# Fitting an antibody to a lipoyl-binding domain

The surface this antibody covers is a patch of strands and loops on a lipoyl-binding domain-containing protein from the Bacteroidota/Chlorobiota group. It mixes hydrophobic isoleucine, leucine and methionine side chains with charged loop residues.

The target sequence: MLEKDKTLRNFTIGGIYYKTSLTNKFKNREPYEEPNTNLVKAFIPGTIVEIKVKHGQKVLEGEPLLLLEAMKMRNIIIAPKDARIKKLWVKVNDLVSRNQLLIELY

The starting antibody variable domains: VH: QVQLVQSGAEVKKPGSSVKVSCKASGYTGRAYSISWVRQAPGQGLEYLGYILIQADFSNYNDKFKGRVTITADKSTSTAYMELSSLRSEDTAVYYCARGRYYYDYSPADVWGQGTMVTVSS VL: DVVMTQSPLSLPVTLGQPASISCRSSQSDDLSDLISFLYWFQQRPGQSPRRLIYKTSNRDSGVPDRFSGSGSGTDFTLKISRVEAEDVGVYYCMQSLLYRATFGQGTKLEIK

Predicted structure:
């Protein structure tokens, strides 16, 4: 019986999907669609209050990248994975829109 | 399987403080949050605040006017909630709850057993 | 300051019959897309809350398929297609936006 994977964790299983149960799980999955984790985008509009990283810097999953002020609340944007900072698209005091690219990783 | 185990029940006098612990076990090595929620006898759920463990970033419900402090010790996978200047209306069961804040945000998917805090003279 | 309003607050139901619980958010601005931030919890007597539904309509692991969630805008619904004795308890909706959470008042489901 094919089983929907309801707790897919933030990683993709390797490419051997048809020769294994992955093909069947894929047909029945209703998992969260995998985002492009190299593109860190604004989740909500706001103002950049602080940037905590520099070009080329190594970051670990969960480490703070920047602070975004939205609705009078400070929101921390974190690294989605172990990566390096490829490019900072914003600076402190920038007003950003929903889905605006903030940081590019590699 | 992740479990959250909280410290035991406490009886406190008005004006004192209480610190409740919440230890995560069984699952390690991931960025996660611990939120704190309380429930007074016969009442609904009330949110206190959270901490993002890996980022060491916390935020609080303004209702408590700076009386609540939420901290964590990453080395022991333990979060703490301290409530100061206790009043009788702070009598409640205090719960911790785990959330994932990785790019697939998912709040309160695991809950602790609750800690009864009784504030009485 | 978001307020989540549940209706009804008390819900007596005959075993085997459907149940429906409404949740409305005071957030009138749809900028936040509340569908992605609306959750349902069950609290059985004497127990900690348990998450049932995440992001409006997705059942958590181990939740029976008789539970379903729906909604859009500011109006959300939890349905139980056929109430069973184990469903007794209090049901809460919750909005979790900007890492803050706001709970509804709760709906007490009882068997008649």
């Amino acid at each position: 019986m094919l089983e929907k994977d309801k707790t897919l964790r933030n990683f993709t299983i390797g490419g051997i999907y048809y020769k294994t149960s992955l093909t069947n799980k894929f047909k029945n999955r209703e998992p969260y669609e995998e985002p492009n984790t190299n593109l860190v985008k604004a989740f909500i509009p706001g103002t950049i209050v602080e940037i905590k990283v520099k070009h080329g810097q190594k970051v670990l999953e969960g480490e703070p990248l920047l602070l975004l002020e939205a609705m009078k609340m400070r929101n921390i944007i974190i690294a989605p994975k172990d990566a390096r900072i490829k490019k900072l698209w914003v600076k402190v005091n920038d007003l950003v829109s929903r889905n605006q690219l903030l940081i590019e990783l590699y | 399987q992740v479990q959250l185990v909280q410290s035991g029940a406490e009886v406190k006098k008005p004006g004192s403080s209480v610190k409740v612990s919440c230890k995560a076990s069984g699952y390690t090595g991931r960025a996660y949050s611990i939120s704190w929620v309380r429930q007074a006898p016969g009442q609904g759920l009330e949110y206190l605040g959270y901490i993002l463990i890996q980022a060491d970033f916390s935020n609080y419900n303004d209702k408590f006017k700076g009386r609540v402090t939420i901290t964590a010790d990453k080395s022991t996978s333990t979060a703490y909630m301290e409530l100061s200047s206790l009043r009788s209306e702070d009598t409640a069961v205090y719960y911790c709850a785990r959330g994932r804040y990785y790019y697939d945000y998912s709040p309160a998917d695991v809950w602790g057993q609750g800690t009864m805090v009784t504030v009485s003279s | 300051d978001v307020v989540m309003t549940q209706s009804p607050l008390s819900l007596p139901v005959t075993l085997g019959q459907p149940a429906s619980i409404s949740c409305r958010s005071s957030q009138s601005d749809d900028l936040s897309d509340l569908i992605s931030f609306l959750y349902w919890f069950q609290q059985r007597p004497g127990q900690s809350p348990r998450r049932l539904i995440y992001k409006t309509s997705n059942r958590d692991s181990g939740v029976p398929d008789r539970f379903s969630g729906s909604g859009s805008g500011t109006d959300f619904t939890l349905k139980i297609s056929r109430v069973e004795a184990e469903d007794v308890g209090v049901y809460y909706c919750m909005q979790s936006l900007l890492y803050r959470a706001t709970f509804g008042q709760g709906t007490k489901l009882e068997i008649k």

Every structure and every effect on binding here comes from computation, with nothing measured in the lab. Antibody residues are marked heavy or light and numbered sequentially along each chain; unmarked residues belong to the target. Each variant is built on the running best and compared with it.

## 1. Heavy Tyr105→Pro

Heavy Tyr105, in the CDR-H3 loop, has no lasting contact with the target. True or false: proline here strengthens binding?

True, predicted binding improves, and this becomes the running best. The proline rests against Phe43 and the antibody shifts. Heavy Phe57 reaches Asn75, while heavy Tyr101 meets Ile76 and hydrogen-bonds to its backbone. Proline's rigid ring may hold the loop in a shape that fits.

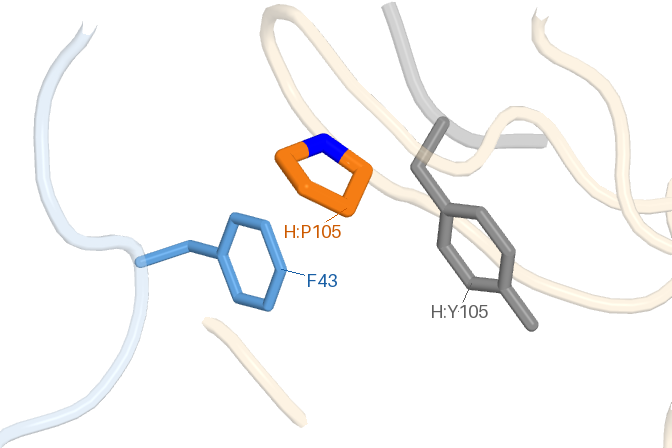
Heavy Tyr105→Pro, with the old side chain gray, the new one orange and target Phe43 blue. Only one of the repeated predictions is pictured each time, with dashes for its possible hydrogen bonds; the description keeps to bonds found in a majority of the models.

## 2. Heavy Arg30→His and heavy Tyr103→Arg

In CDR-H1, heavy Arg30 forms a salt bridge with Asp82 and lies against Glu61, which its backbone hydrogen-bonds. In CDR-H3, heavy Tyr103 touches Pro35. Does replacing both make a weaker binder?

Yes, far weaker in the prediction, with no reliable bound arrangement. Mostly uncharged histidine would probably give up the salt bridge, but either substitution could be responsible.

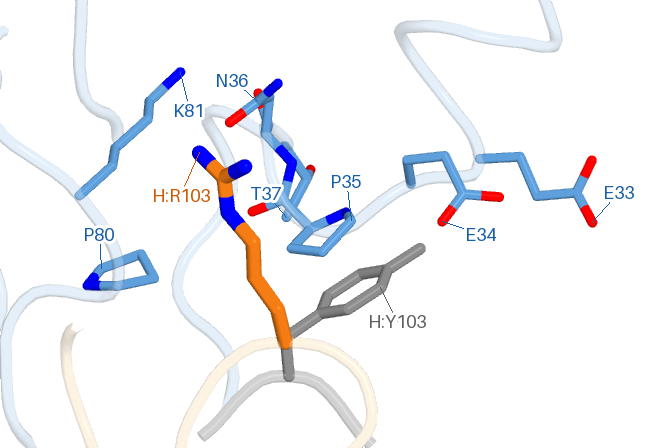
Heavy Tyr103→Arg, overlaid on the earlier pose near target Pro35, Thr37 and Pro80.

## 3. Heavy Ala55→Leu

Heavy Ala55, in CDR-H2, sits against Pro64. Is leucine affinity-enhancing, affinity-reducing or neutral?

It sharply reduces computed affinity, and the antibody can no longer be placed with confidence. A space that suits alanine's methyl group is probably too tight for leucine.

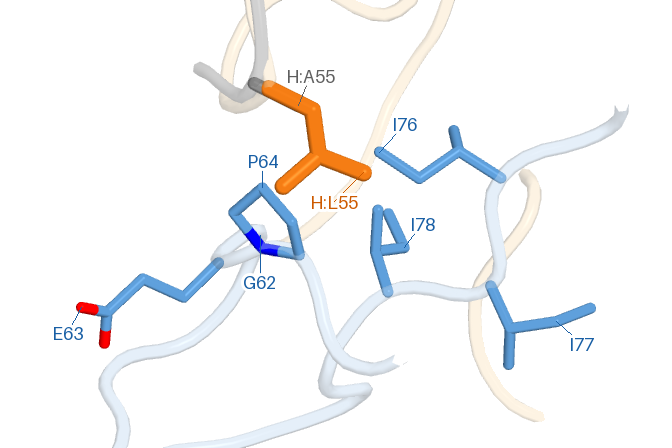
Heavy Ala55→Leu, overlaid on the earlier pose near target Pro64, Ile76 and Ile78.

## 4. Light Tyr99→Gly

Light Tyr99, in CDR-L3, has no consistent partner on the target. Is it true that removing its side chain strengthens binding?

No, predicted binding is essentially unchanged, so the tyrosine stays. Glycine grazes Asn75, while heavy Tyr102 loses touch with Val40 and the Leu39 backbone. The removed ring apparently contributes little.

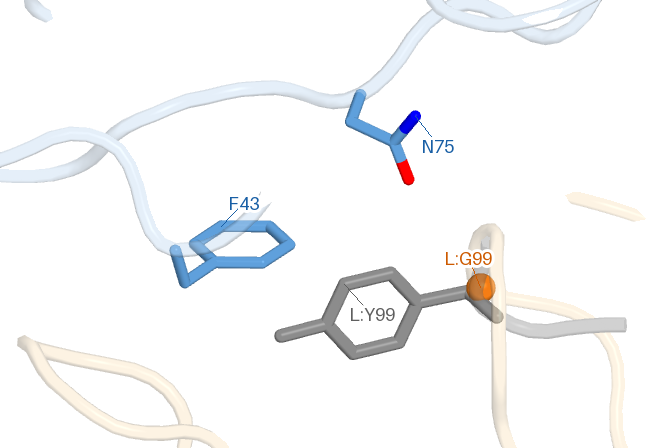
Light Tyr99→Gly beside target Phe43 and Asn75.

## 5. Heavy Tyr102→Asn

Heavy Tyr102, in CDR-H3, hydrogen-bonds to the backbones of Leu39 and Lys41 and lies against Val40, Ile78 and Pro80. Would asparagine weaken binding?

Not weaker, just equivalent in the model, and it is not kept. Asparagine only brushes Phe43, but heavy Tyr103 picks up Pro80, which may partly offset the lost contacts.

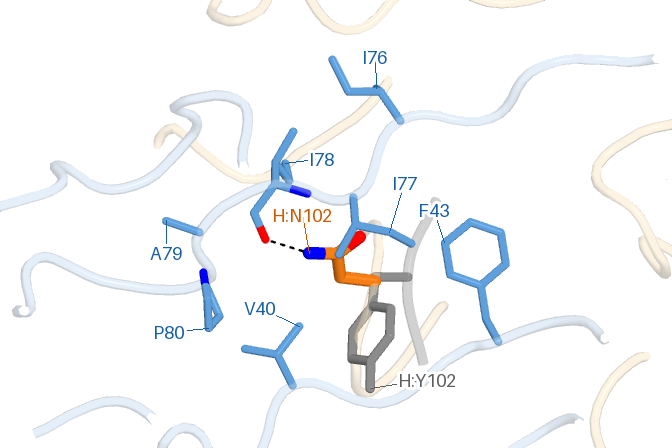
Heavy Tyr102→Asn among target Val40, Phe43, Ile78 and Pro80.

## 6. Heavy Phe57→Tyr

Heavy Phe57, in CDR-H2, covers the strand residues Leu67, Asn75 and Ile76. Does adding a hydroxyl raise affinity, lower it or leave it alone?

It lowers predicted affinity. Tyrosine keeps Ile76 and hydrogen-bonds to the Arg74 backbone, but leaves Leu67 and Asn75. As the antibody shifts, light Leu31 gains Pro45 and heavy Tyr102 loses Leu39 and Val40. The new bond seems a poor trade for snug nonpolar packing.

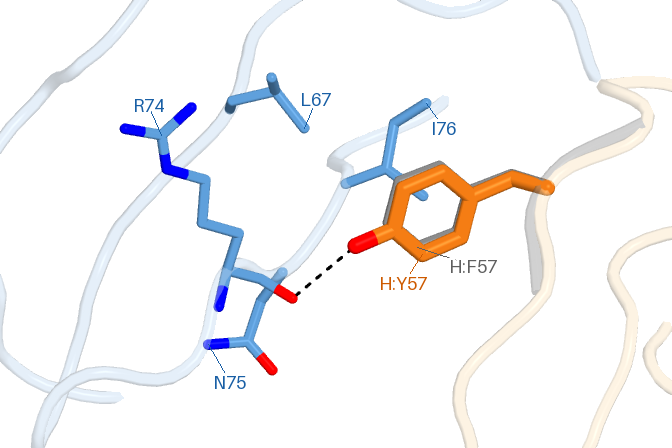
Heavy Phe57→Tyr near target Leu67, Arg74, Asn75 and Ile76, with the old binder overlaid on the new pose.

## 7. Heavy Ser106→Asp and light Arg100→Asn

Heavy Ser106, in CDR-H3, makes no stable contact, while light Arg100, in CDR-L3, leans on Met73. True or false: this pair strengthens binding?

True, predicted binding improves greatly, and both join the running best. Neither new residue holds the target, but the antibody repositions. Heavy Tyr102 trades Leu39 and Val40 for packing and a hydrogen bond with Glu61, heavy Tyr103 bonds to the Thr37 backbone, and heavy Tyr101 loses its packing against Ile76. The benefit looks indirect, and this variant cannot apportion the credit.

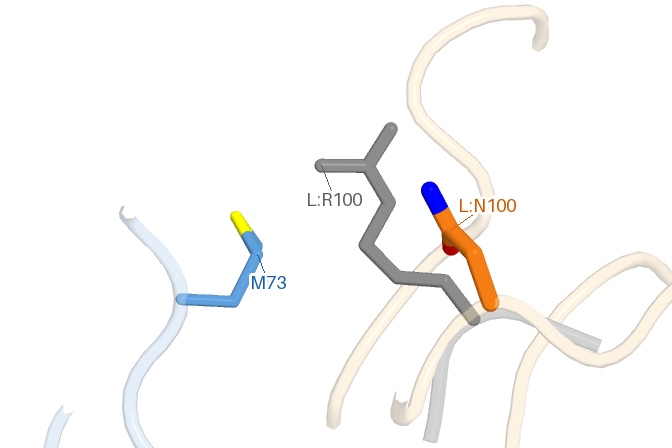
Light Arg100→Asn beside target Met73.

## 8. Light Leu31→Met

Light Leu31, in CDR-L1, rests on Pro45. Is the methionine variant a weaker binder?

No, it is predicted to be equivalent, and leucine stays. The pose moves and methionine finds no steady partner, suggesting that the Pro45 contact is dispensable.

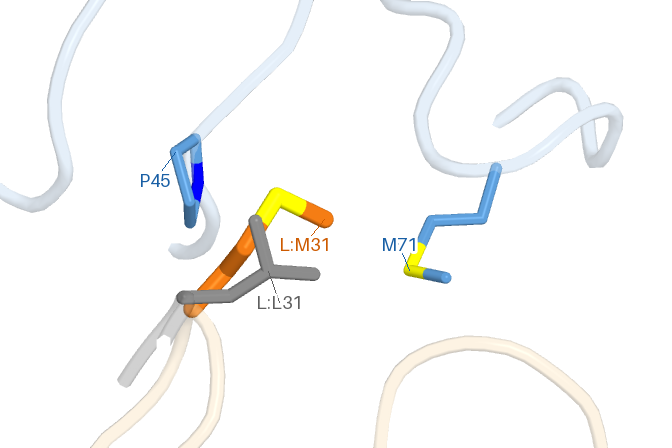
Light Leu31→Met near target Pro45 and Met71.

## 9. Heavy Leu52→Val

Heavy Leu52, in CDR-H2, touches Ile78. How would you classify valine: enhancing, reducing or neutral?

It enhances computed affinity and enters the running best. Valine meets both Ile76 and Ile78, and heavy Ala55 settles against Pro64. The shorter, branched side chain may let the loop lie closer to this hydrophobic strand.

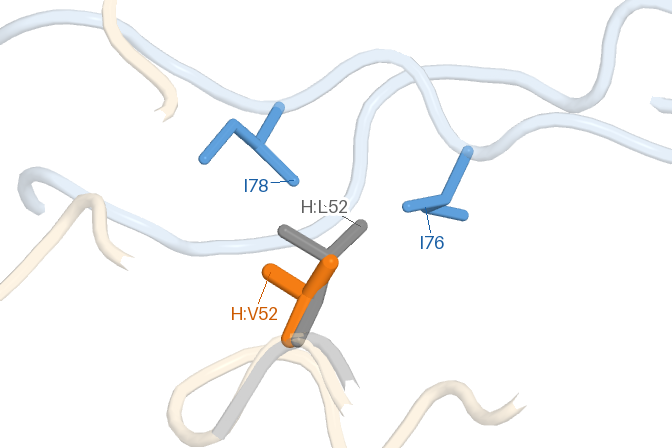
Heavy Leu52→Val beside target Ile76 and Ile78.

## 10. Light Tyr99→Gly in a new setting

Light Tyr99 now skims Met71 and Met73. Is it true that glycine strengthens binding in this setting?

No, modelled binding is about the same, and the running best stands. Glycine skims Met73 and Asn75, and light Leu97 loses Ile44. These contacts appear to carry little weight.

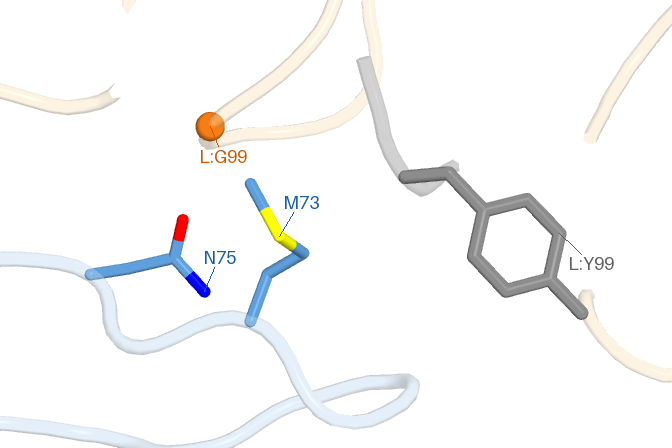
Light Tyr99→Gly near target Met73 and Asn75, with the old binder overlaid on the new pose.

## 11. Light Asn100→Ser

Light Asn100 makes only glancing contact with Met73. Might serine weaken binding?

The prediction puts them level, and asparagine is retained. Serine makes the same faint contact, so either small polar residue seems to serve.

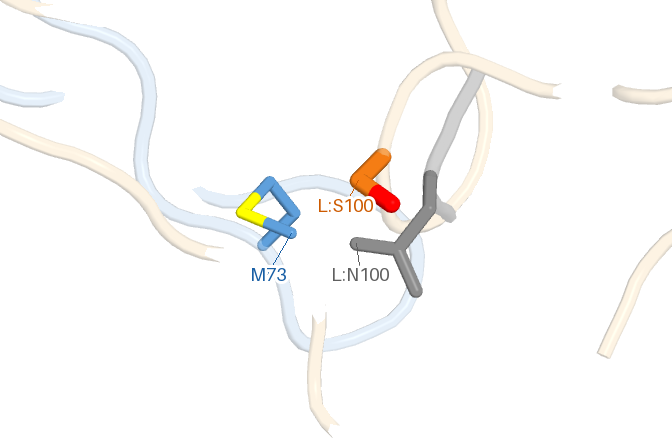
Light Asn100→Ser beside target Met73.

## 12. Light Asp30→Leu and light Asn100→Arg

Light Asp30, in CDR-L1, has no regular target contact, and light Asn100 just reaches Met73. Does this pair enhance affinity, reduce it or do neither?

It reduces predicted affinity. Neither newcomer engages the target steadily, although light Leu31 gains Pro45. Arginine's bulk or charge is a plausible cause, since its removal accompanied the gain in variant 7, but its effect is not isolated.

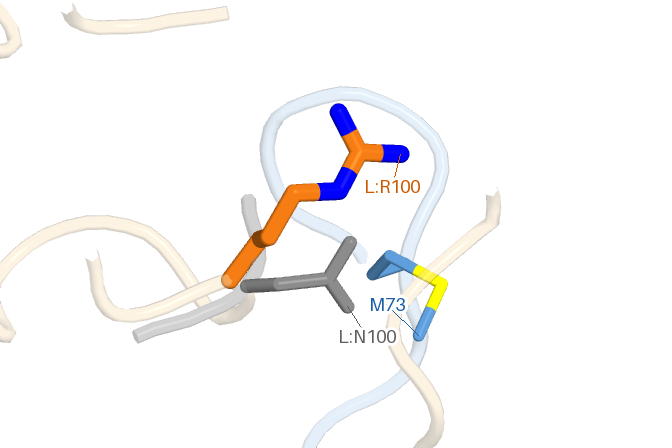
Light Asn100→Arg beside target Met73.

## 13. Heavy Asp104→Pro

Heavy Asp104, in CDR-H3, lies against Phe43. True or false: proline here strengthens binding?

False; predicted binding gets weaker. Proline has no lasting contact, and the pose shifts. Heavy Tyr103 bonds to the Ile78 backbone, light Leu31 meets Pro45 and light Phe37 meets Ile44. However, Glu61 loses both heavy Tyr102 and its bond to the heavy Arg30 backbone. Consecutive prolines may constrain the loop too much.

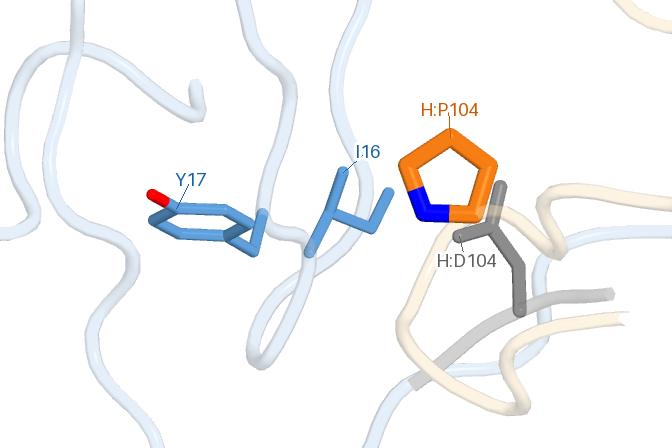
Heavy Asp104→Pro near target Ile16 and Tyr17, with the old binder overlaid on the new pose.

## 14. Heavy Arg100→Ile

Heavy Arg100, in CDR-H3, has no firm contact with the target. Does isoleucine make a weaker binder?

Yes, weaker by computation. Isoleucine makes no firm contact either, yet the antibody moves. Light Leu98 gains Phe43 and Asn75, while heavy Arg30, heavy Ala31 and heavy Tyr102 lose hydrogen bonds to Glu61. The arginine may support the loop arrangement behind those bonds.

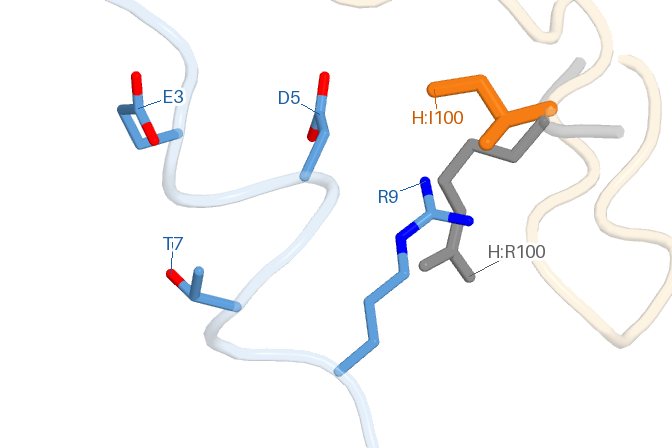
Heavy Arg100→Ile with target Glu3, Asp5, Thr7 and Arg9.

## 15. Light Asp30→Leu and light Tyr99→Gly

Light Asp30 lacks a steady partner, and light Tyr99 brushes Met71 and Met73. Is this combination enhancing, reducing or neutral?

It is neutral for predicted affinity and is not carried forward. Leucine reaches Met71, and the glycine backbone hydrogen-bonds to Asn75. Light Leu31 gains Pro45, and light Phe37 replaces light Leu97 on Ile44. The contacts do not explain why nothing improves, but leucine's tolerance here points further toward arginine as the problem in variant 12.

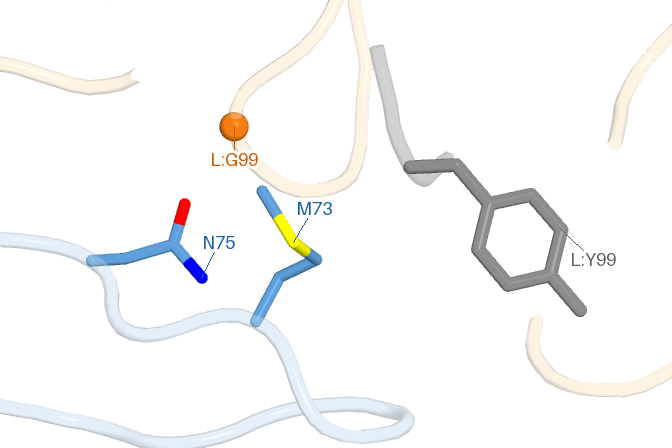
Light Tyr99→Gly beside target Met73 and Asn75, with the old binder overlaid on the new pose.

## 16. Light Tyr99→Phe

Light Tyr99 still lightly touches Met71 and Met73. Is it true that dropping its hydroxyl strengthens binding?

No, binding is expected to weaken. Phenylalanine makes no stable contact and the pose shifts. Heavy Tyr103 exchanges its Thr37 backbone bond for contact with Pro35, light Phe37 meets Ile44, and light Leu98 meets Asn75. Glycine also lacks the hydroxyl and is tolerated, so perhaps the wholly nonpolar ring settles differently and disturbs its neighbors.

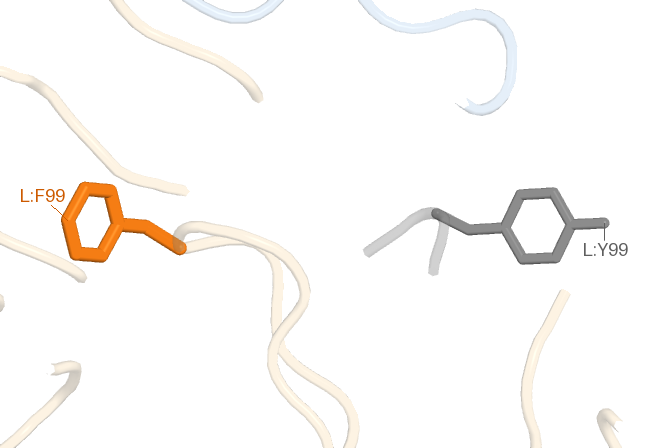
Light Tyr99→Phe, with the old binder overlaid on the new pose.

## What this target wants

The best design overall is variant 9, predicted to bind far better than the start. It carries heavy Leu52→Val, heavy Tyr105→Pro, heavy Ser106→Asp and light Arg100→Asn.

Its sequence: VH: QVQLVQSGAEVKKPGSSVKVSCKASGYTGRAYSISWVRQAPGQGLEYLGYIVIQADFSNYNDKFKGRVTITADKSTSTAYMELSSLRSEDTAVYYCARGRYYYDPDPADVWGQGTMVTVSS VL: DVVMTQSPLSLPVTLGQPASISCRSSQSDDLSDLISFLYWFQQRPGQSPRRLIYKTSNRDSGVPDRFSGSGSGTDFTLKISRVEAEDVGVYYCMQSLLYNATFGQGTKLEIK

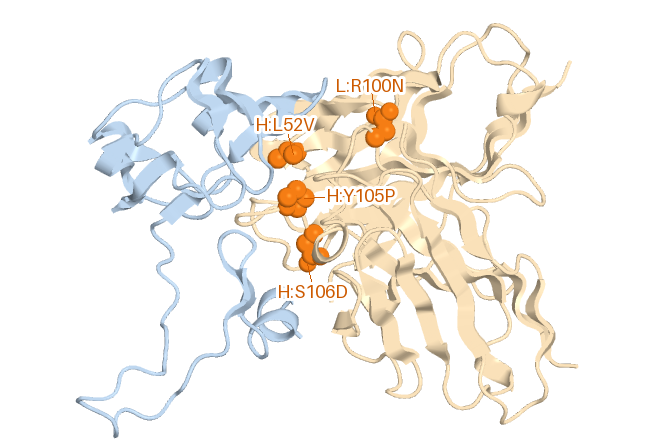
The final complex, with the target pale blue, the antibody pale orange and side chains that differ from the start as orange spheres.

The predictions favor an interface led by the heavy chain, with closely fitted nonpolar side chains. That means compact valine at heavy 52 on Ile76 and Ile78, small alanine at heavy 55 on Pro64, phenylalanine at heavy 57 over Leu67 and Ile76, and proline at heavy 105 against Phe43. Heavy Tyr101 adds packing and a hydrogen bond to the Ile76 backbone.

Polar contacts accompany this core. Heavy Arg30, heavy Ala31 and heavy Tyr102 bond to Glu61, although that tyrosine is replaceable in an earlier pose. Heavy Tyr103 bonds to the Thr37 backbone, and salt bridges join heavy Arg30 to Asp82 and light Asp33 to Arg98. Residues with little direct contact matter too: the models prefer arginine at heavy 100, and aspartate at heavy 106 together with a small polar residue at light 100.

The predictions argue against bulk at heavy 55, a hydroxyl at heavy 57, proline at heavy 104, phenylalanine at light 99, histidine at heavy 30 combined with arginine at heavy 103, and probably arginine at light 100. They favor preserving the heavy chain's fit over adding light-chain contacts.